Q: The target is Longitudinals lacking protein-like from Drosophila melanogaster: MMSSDQQFFLKWNDFQTNMVTSFRHLRDEKSFTDVTLACEGQTCKAHKMVLSACSPYFKALLEENPSKHPIIILKDVSYIHLQAILEFMYAGEVNVSQEQLPAFLKTADRLKVKGLAETPSSIKREG

The starting nanobody, numbered sequentially along its chain, is: QVQLQESGGGLVQPGGSLRLSCAASGFTFSDYGMSWVRQAPGEGREWVSYISSSGSLAYYARSVKGRFTIARDNVKNTLYLLMDSLKSDDTAVYYCARMIGPALRLEDVDHWGQGTQVTVSS

A model of the two together, with the target as the first chain:
Amino acid sequence: MMSSDQQFFLKWNDFQTNMVTSFRHLRDEKSFTDVTLACEGQTCKAHKMVLSACSPYFKALLEENPSKHPIIILKDVSYIHLQAILEFMYAGEVNVSQEQLPAFLKTADRLKVKGLAETPSSIKREG
Amino acid sequence: QVQLQESGGGLVQPGGSLRLSCAASGFTFSDYGMSWVRQAPGEGREWVSYISSSGSLAYYARSVKGRFTIARDNVKNTLYLLMDSLKSDDTAVYYCARMIGPALRLEDVDHWGQGTQVTVSS
């Protein structure tokens, strides 16, 4: 006789990877995008939820200015660095040249990008 | 006195694996980002990998991405480089470096280890 009260754990082993891939795909198709970022005369669309989850700076800005599709103008941010930051937010990794790395990290710190803003900058002397 | 001591190098066949270690002492290890830098015979130094002080962020040179893994244990004050799928081009002396900045500039290295030799040959 089979037990009628058994419970089972169903686990999707690739859940995290599939969610990342799905959100990147939605961004690339501009599906459900609800915010426009602008700098250097260029624009790109993104999701408020992703920006807010990955940046306390964007979270605060978007919560204080509720709008269906806000346009955020980023002064003194290069478009190539914005694209790299967005890729990092959606994918958790990004390729950046050594030459661009200092400016990229400075921009990421200014935008409080999680994962990048904790990069060590302290100078401590042992001795 | 800051000390960085690498170990774990050796001779390995192509496709093989090695784990390098760097034992750190004389400073608060968890306050500093760390790097691996390598130097092949007759060549300049090449950045291999970097890891932030907490371990949450890592960089990899394009030539080693997907094959090498940098890691740290802030309880044991030890930095690691796990090297898989080794190629002859990976032959070099591997140095542990303490970083005072994240931008991978030579001026951001304030201490170097003595190096450990990795040789990949058939």

A: All structures and binding outcomes discussed here are computed predictions, not measurements.

Q: Does D31Y/S53Y/G101F tend to improve or spoil the nanobody's binding?

A: It is predicted to do neither, so the starting design remains the baseline. In CDR1, binder position 31 trades a salt bridge with target K124 for packing against I123. In CDR2, Y53 extends the serine's contact with target P120 to E118 and T119, hydrogen bonding to the T119 backbone. Binder F101 finds no lasting partner. The nanobody shifts and picks up other contacts, without a net benefit.

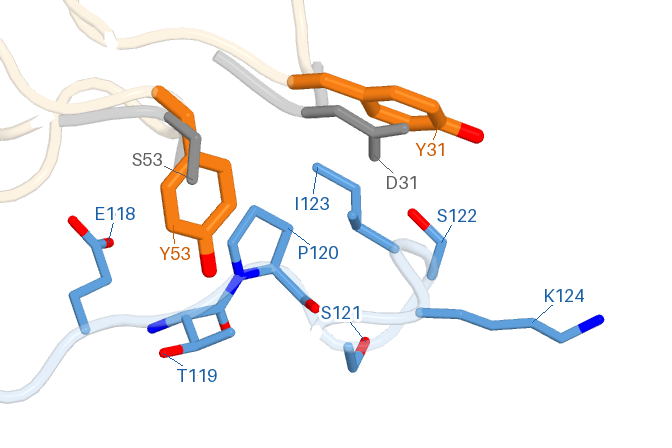
S53Y and D31Y beside target E118 through K124, with old side chains gray, new ones orange and target residues blue. Each close-up shows one of several predicted models, with close polar atoms joined by dashes; some don't hold up in repeat predictions, and the text doesn't count them.

Q: Would swapping the baseline for S53W/S54Y/Y59W improve our hit?

A: No, it is a large predicted setback. In the baseline, binder S53 rests on target P120, S54 grazes target E118, and Y59 lies against target L101. With three larger aromatics in CDR2, the nanobody cannot be placed reliably. Crowding is a plausible cause.

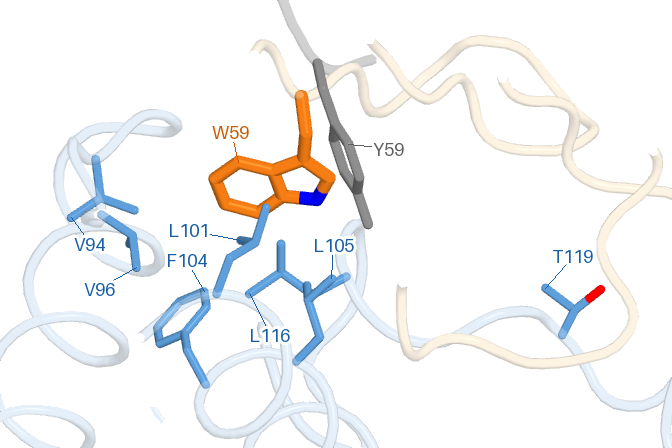
Y59W among target residues including L101, F104, L105 and L116.

Q: Does the F27H/Y50W/A103L mutant lose affinity?

A: No, predicted affinity is preserved, and the baseline stays. Binder L103 sits on target P102 as the alanine does, position 50 loses a faint touch on target P120, and position 27 remains uninvolved. As the pose moves, new contacts with target E118, S121 and S122 may offset the lost packing between binder L104 and target L101.

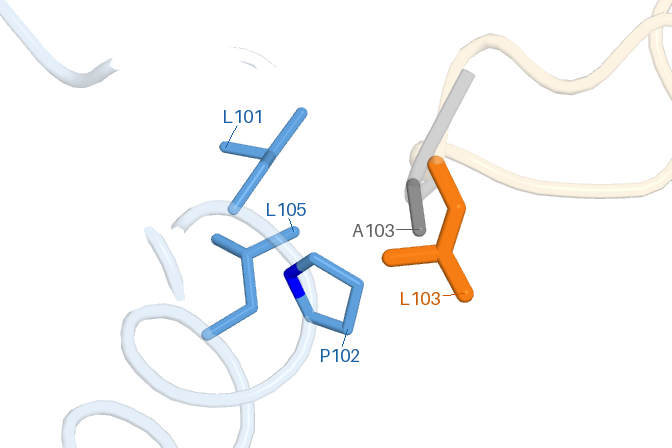
A103L next to target L101, P102 and L105.

Q: What is the verdict on P102R/A103D/R105Y: tighter, looser or the same?

A: Tighter, as modelled, and this CDR3 mutant becomes the baseline. In an adjusted pose, binder R102 keeps the proline's contact with target L105 while adding a salt bridge to target D109 and a hydrogen bond to the target's L116 backbone. Arginine seems suited here because its hydrocarbon stem can lie along a leucine while its charged tip reaches polar partners. Binder D103 stays against target P102, joined by Y105, whose predecessor has no steady contact. The three edits share the credit.

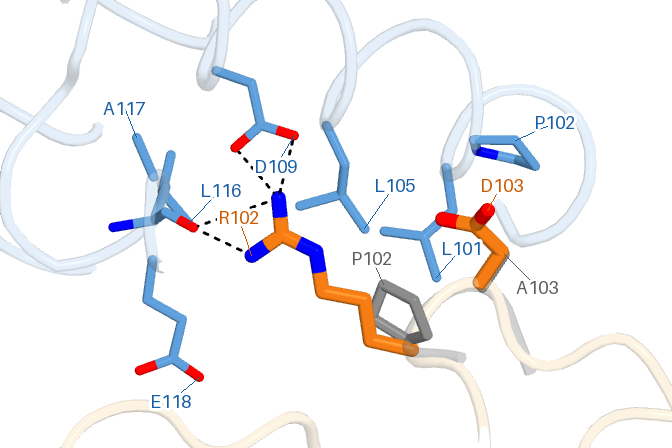
P102R and A103D with target residues including P102, L105, D109 and L116.

Q: Would you expect D31L/Y32I/R102W to loosen the binder's hold?

A: Yes, the predicted hold loosens greatly, and no convincing pose remains. Binder D31 only brushes target S121 in the baseline, and Y32 has no stable partner. That makes R102W the likeliest cause, since tryptophan cannot replace the salt bridge to target D109, though the edit is not tested alone.

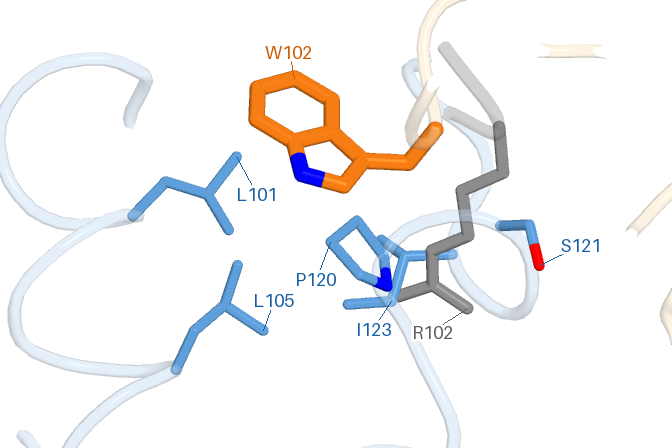
R102W near target L101, L105, P120, S121 and I123, with the old binder laid onto the new pose.

Q: Does D31N/Y32A/D103G tend to improve or spoil binding?

A: It tends to spoil it in the prediction. Binder N31 gains backbone hydrogen bonds with target S121 and S122, A32 meets target I123, and CDR2 bonds to target E118. However, G103 has no side chain to rest on target P102. The shifted pose also separates binder Y105 from that proline and breaks the salt bridge between binder K65 and target E93. These losses apparently outweigh the gains.

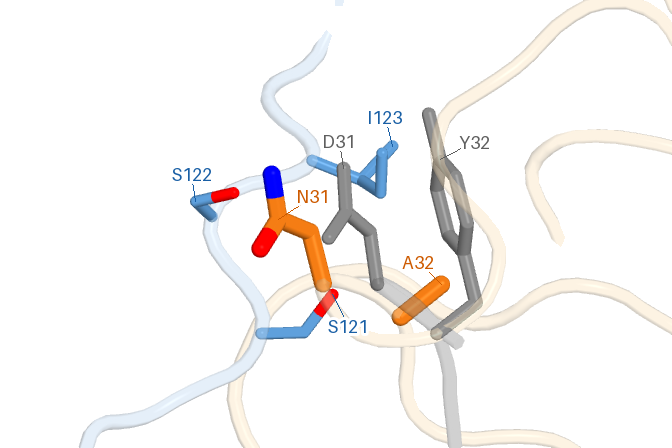
D31N and Y32A alongside target S121, S122 and I123.

Q: Would T28S/S53R/S54D be an improvement on the baseline?

A: Yes, a slight predicted improvement, so all three edits carry forward. None of the replaced residues holds the target steadily in the preceding baseline, and of the new ones only R53 reaches it, grazing target S122. The contacts do not really explain the gain.

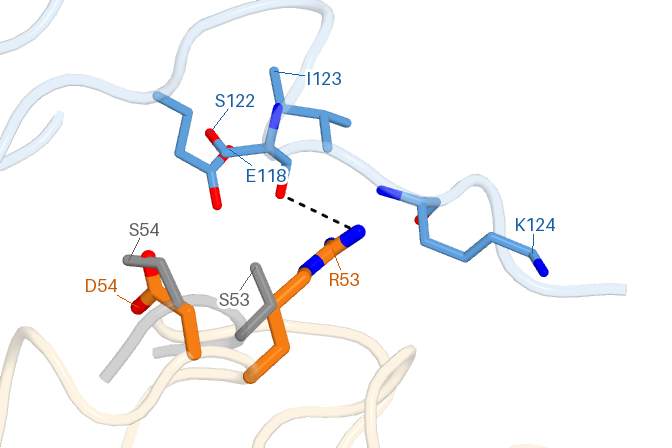
S53R and S54D near target E118, S122, I123 and K124.

Q: Does R53S/D54S/D103A lose affinity?

A: No, computed affinity is preserved with these three reversions, and the baseline stands. Binder S53 still grazes target S122, position 54 stays free, and A103 covers target P102, suggesting that this contact needs no charge. The pose shifts, costing binder R102 a salt bridge it has in the baseline with target E118, while binder Y32 and I100 reach target K124 and R125, respectively.

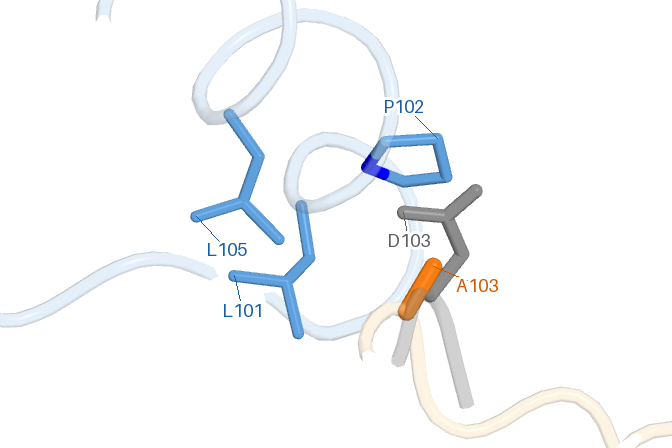
D103A beside target L101, P102 and L105.

Q: Is binding with R53Y/G101R/D103V tighter, looser or the same?

A: Far looser by prediction, with no dependable placement. In the baseline, binder R53 and G101 just reach target S122 and E126, while D103 lies on target P102. Replacing a flexible glycine and adding a branched valine might distort CDR3. Still, the earlier mutant containing G101F is tolerated, so glycine loss alone is an incomplete explanation.

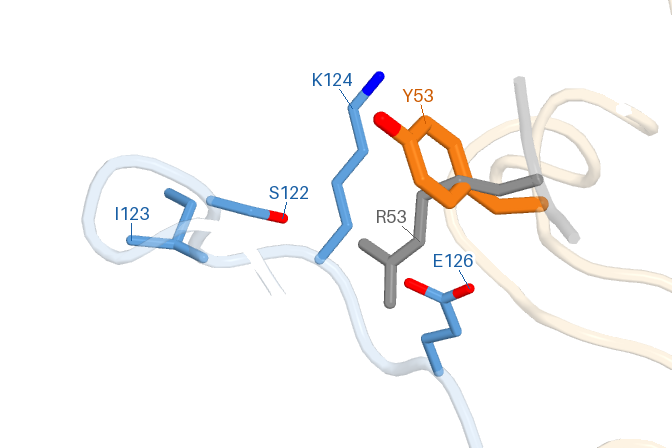
R53Y with target S122, I123, K124 and E126.

Q: Would you expect D31N alone to loosen the hold?

A: No, the modelled hold is unchanged, and the baseline keeps D31. The neutral asparagine gives up both packing and a salt bridge with target K124. Meanwhile, binder R53 hydrogen bonds to target T119 and S121, and binder I100 meets target I123. That salt bridge therefore looks replaceable.

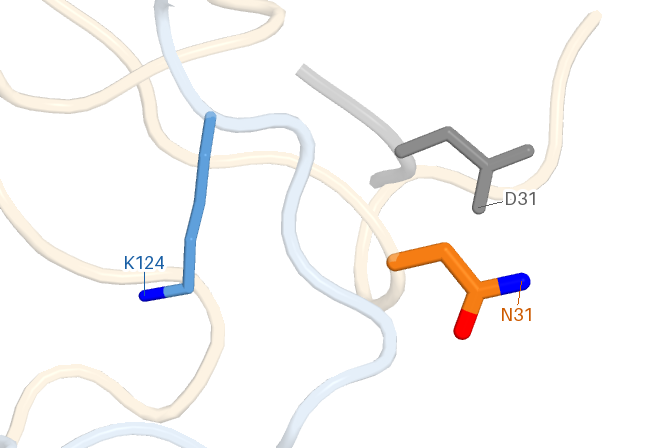
D31N and target K124.

Q: Does L106P tend to improve or spoil binding?

A: It seems to do neither in the prediction and is not adopted. Neither residue at this CDR3 position engages the target. Elsewhere, binder R102 lets go of target E118, and binder L104 loses its backbone hydrogen bond to target Q98. New contacts with target P120 and S121 may compensate.

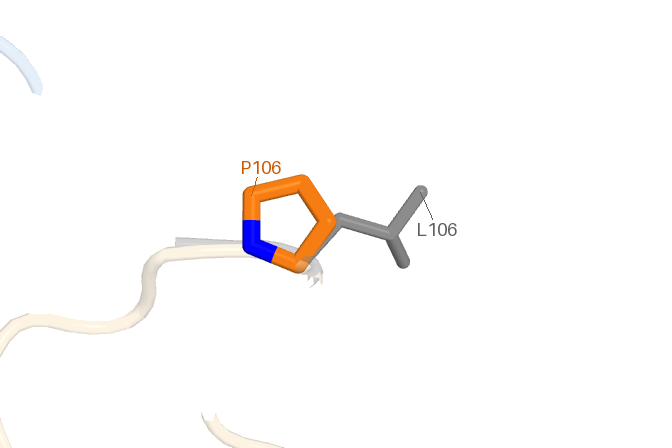
L106P, with no target residue close enough to draw.

Q: Would replacing the baseline with I100R/R102I/L104F improve our hit?

A: No, a severe setback is predicted, leaving the binding mode uncertain. Binder I100 only skims target E126 in the baseline, but R102 pairs with target D109 and E118, which isoleucine cannot do. Phenylalanine may also fit poorly where binder L104 meets target L101. The effects cannot be separated here.

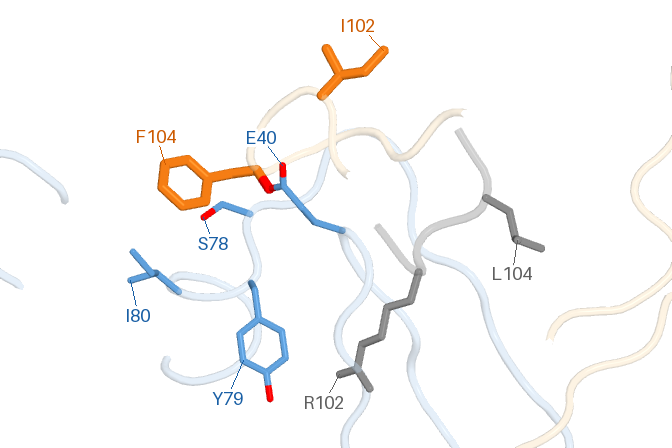
L104F and R102I near target E40, S78, Y79 and I80, with the old binder laid onto the new pose.

Q: Does L57H/I100Y/L104N lose affinity?

A: Yes, much of the predicted affinity is lost, and no trustworthy pose emerges. In the baseline, binder L57 and L104 lie against target L116 and L101, respectively. Polar replacements probably undermine these leucine-to-leucine contacts, although the bulkier residue at binder position 100 could contribute.

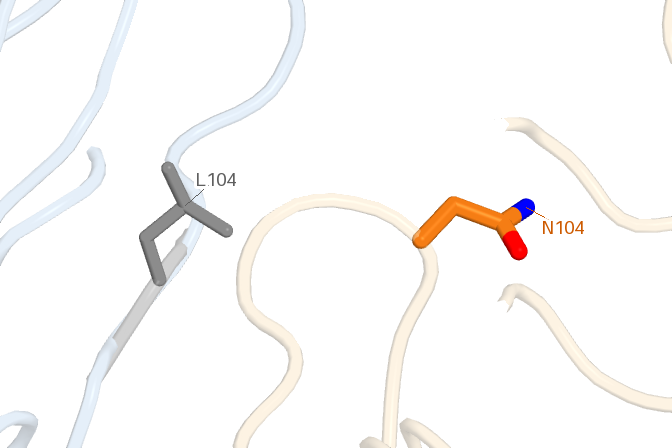
L104N, with the old binder laid onto the new pose and no target residue within drawing range.

Q: What is the verdict on F29L/D31N/Y105R: tighter, looser or the same?

A: The same, as computed, so the baseline holds. Binder position 29 stays out of contact, N31 releases target K124, and R105 lacks the tyrosine's packing against target P102. New hydrogen bonds from binder Y32 to target K124 and from binder R53 to the target's S121 backbone may make up the difference.

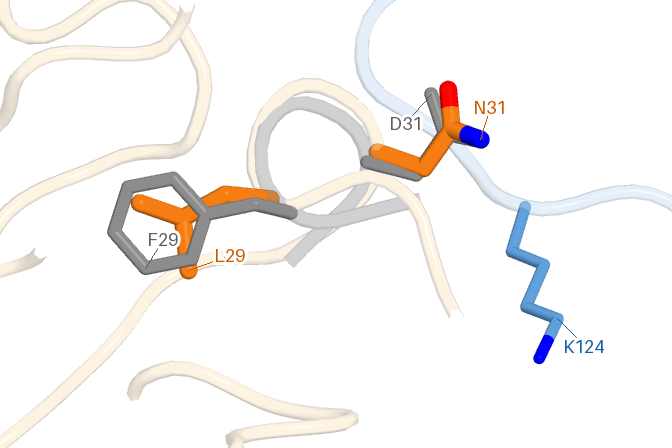
D31N and F29L, shown with target K124.

Q: Would you expect Y59W by itself to loosen the hold?

A: Yes, it is predicted to loosen sharply, with no credible pose left. Binder Y59 rests against target L101, on a helix. Tryptophan is also aromatic, but it is larger and lacks the hydroxyl, so the site appears sensitive to shape. This edit could be enough to explain the earlier S53W/S54Y/Y59W result.

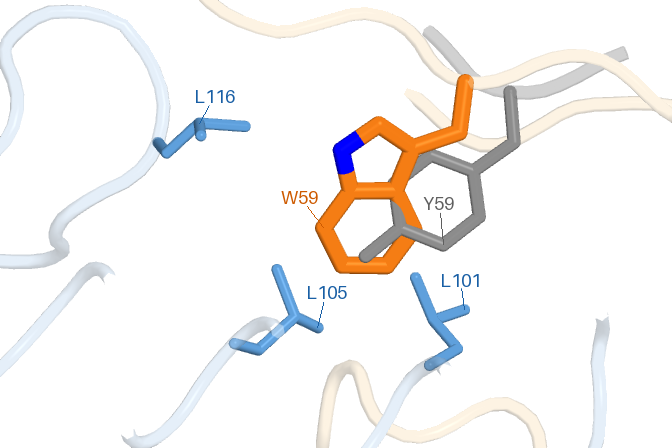
Y59W beside target L101, L105 and L116.

Q: Does S28T tend to improve or spoil binding?

A: Neither, according to the prediction, and S28 stays. Neither small hydroxyl residue has a lasting target contact from this CDR1 position. Binder I100 gains a backbone hydrogen bond and binder D108 a salt bridge, both with target R125, to no evident advantage.

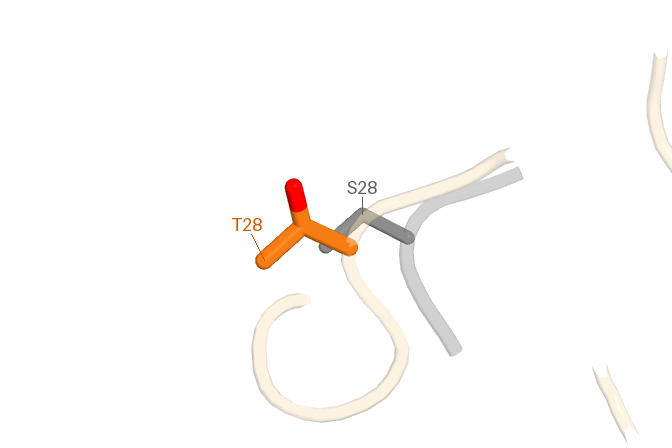
S28T, with no target residue near enough to show.

Q: Would swapping the baseline for G33A improve our hit?

A: Yes, it is a predicted improvement and becomes the baseline. Neither glycine nor alanine at this CDR1 position touches the target steadily, so direct contacts do not explain it. The pose shifts, and alanine may help by restricting the loop's backbone.

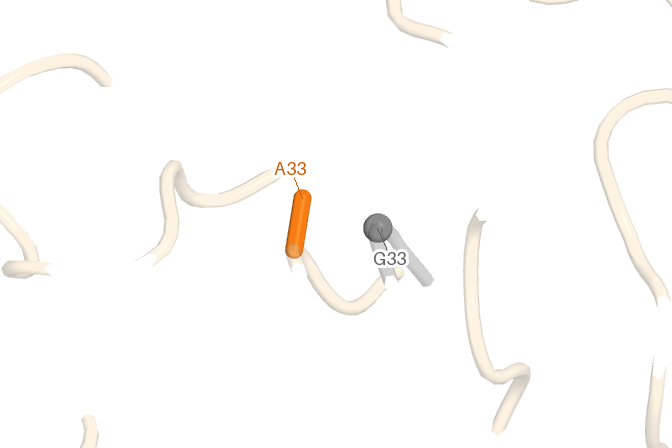
G33A, with no target residue in drawing range.

Q: Which design is best overall?

A: The nanobody carrying T28S/G33A/S53R/S54D/P102R/A103D/R105Y is predicted to bind far better than the start, with moderate confidence in its interface: QVQLQESGGGLVQPGGSLRLSCAASGFSFSDYAMSWVRQAPGEGREWVSYISRDGSLAYYARSVKGRFTIARDNVKNTLYLLMDSLKSDDTAVYYCARMIGRDLYLEDVDHWGQGTQVTVSS

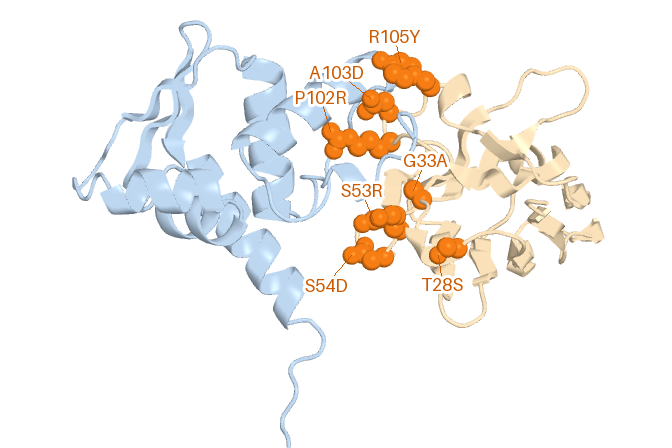
The whole final complex, with the target pale blue, the binder pale orange and side chains that differ from the start as orange spheres.

Q: What does this target want from a binder?

A: The predictions favor well-fitted hydrophobic contacts bordered by charge pairs. Binder Y59 and L104 cover target L101, binder L57 meets target L116, and framework K65 pairs with target E93. At binder position 102, they favor an arginine that lies along target L105 and reaches D109 and E118, although its benefit is never isolated.

Target P102 is covered by binder D103 and Y105. Alanine or leucine at binder position 103, and arginine at 105, are tolerated in combined mutants. Away from direct contact, binder position 33 does better with alanine than glycine.

The clearest thing to avoid is tryptophan at binder position 59. Combined mutants also argue against making L57 and L104 polar, replacing R102 with a bulky hydrophobic residue, or putting glycine at 103. Extra contacts along target T119 to R125 come and go, and seldom bring better predicted binding.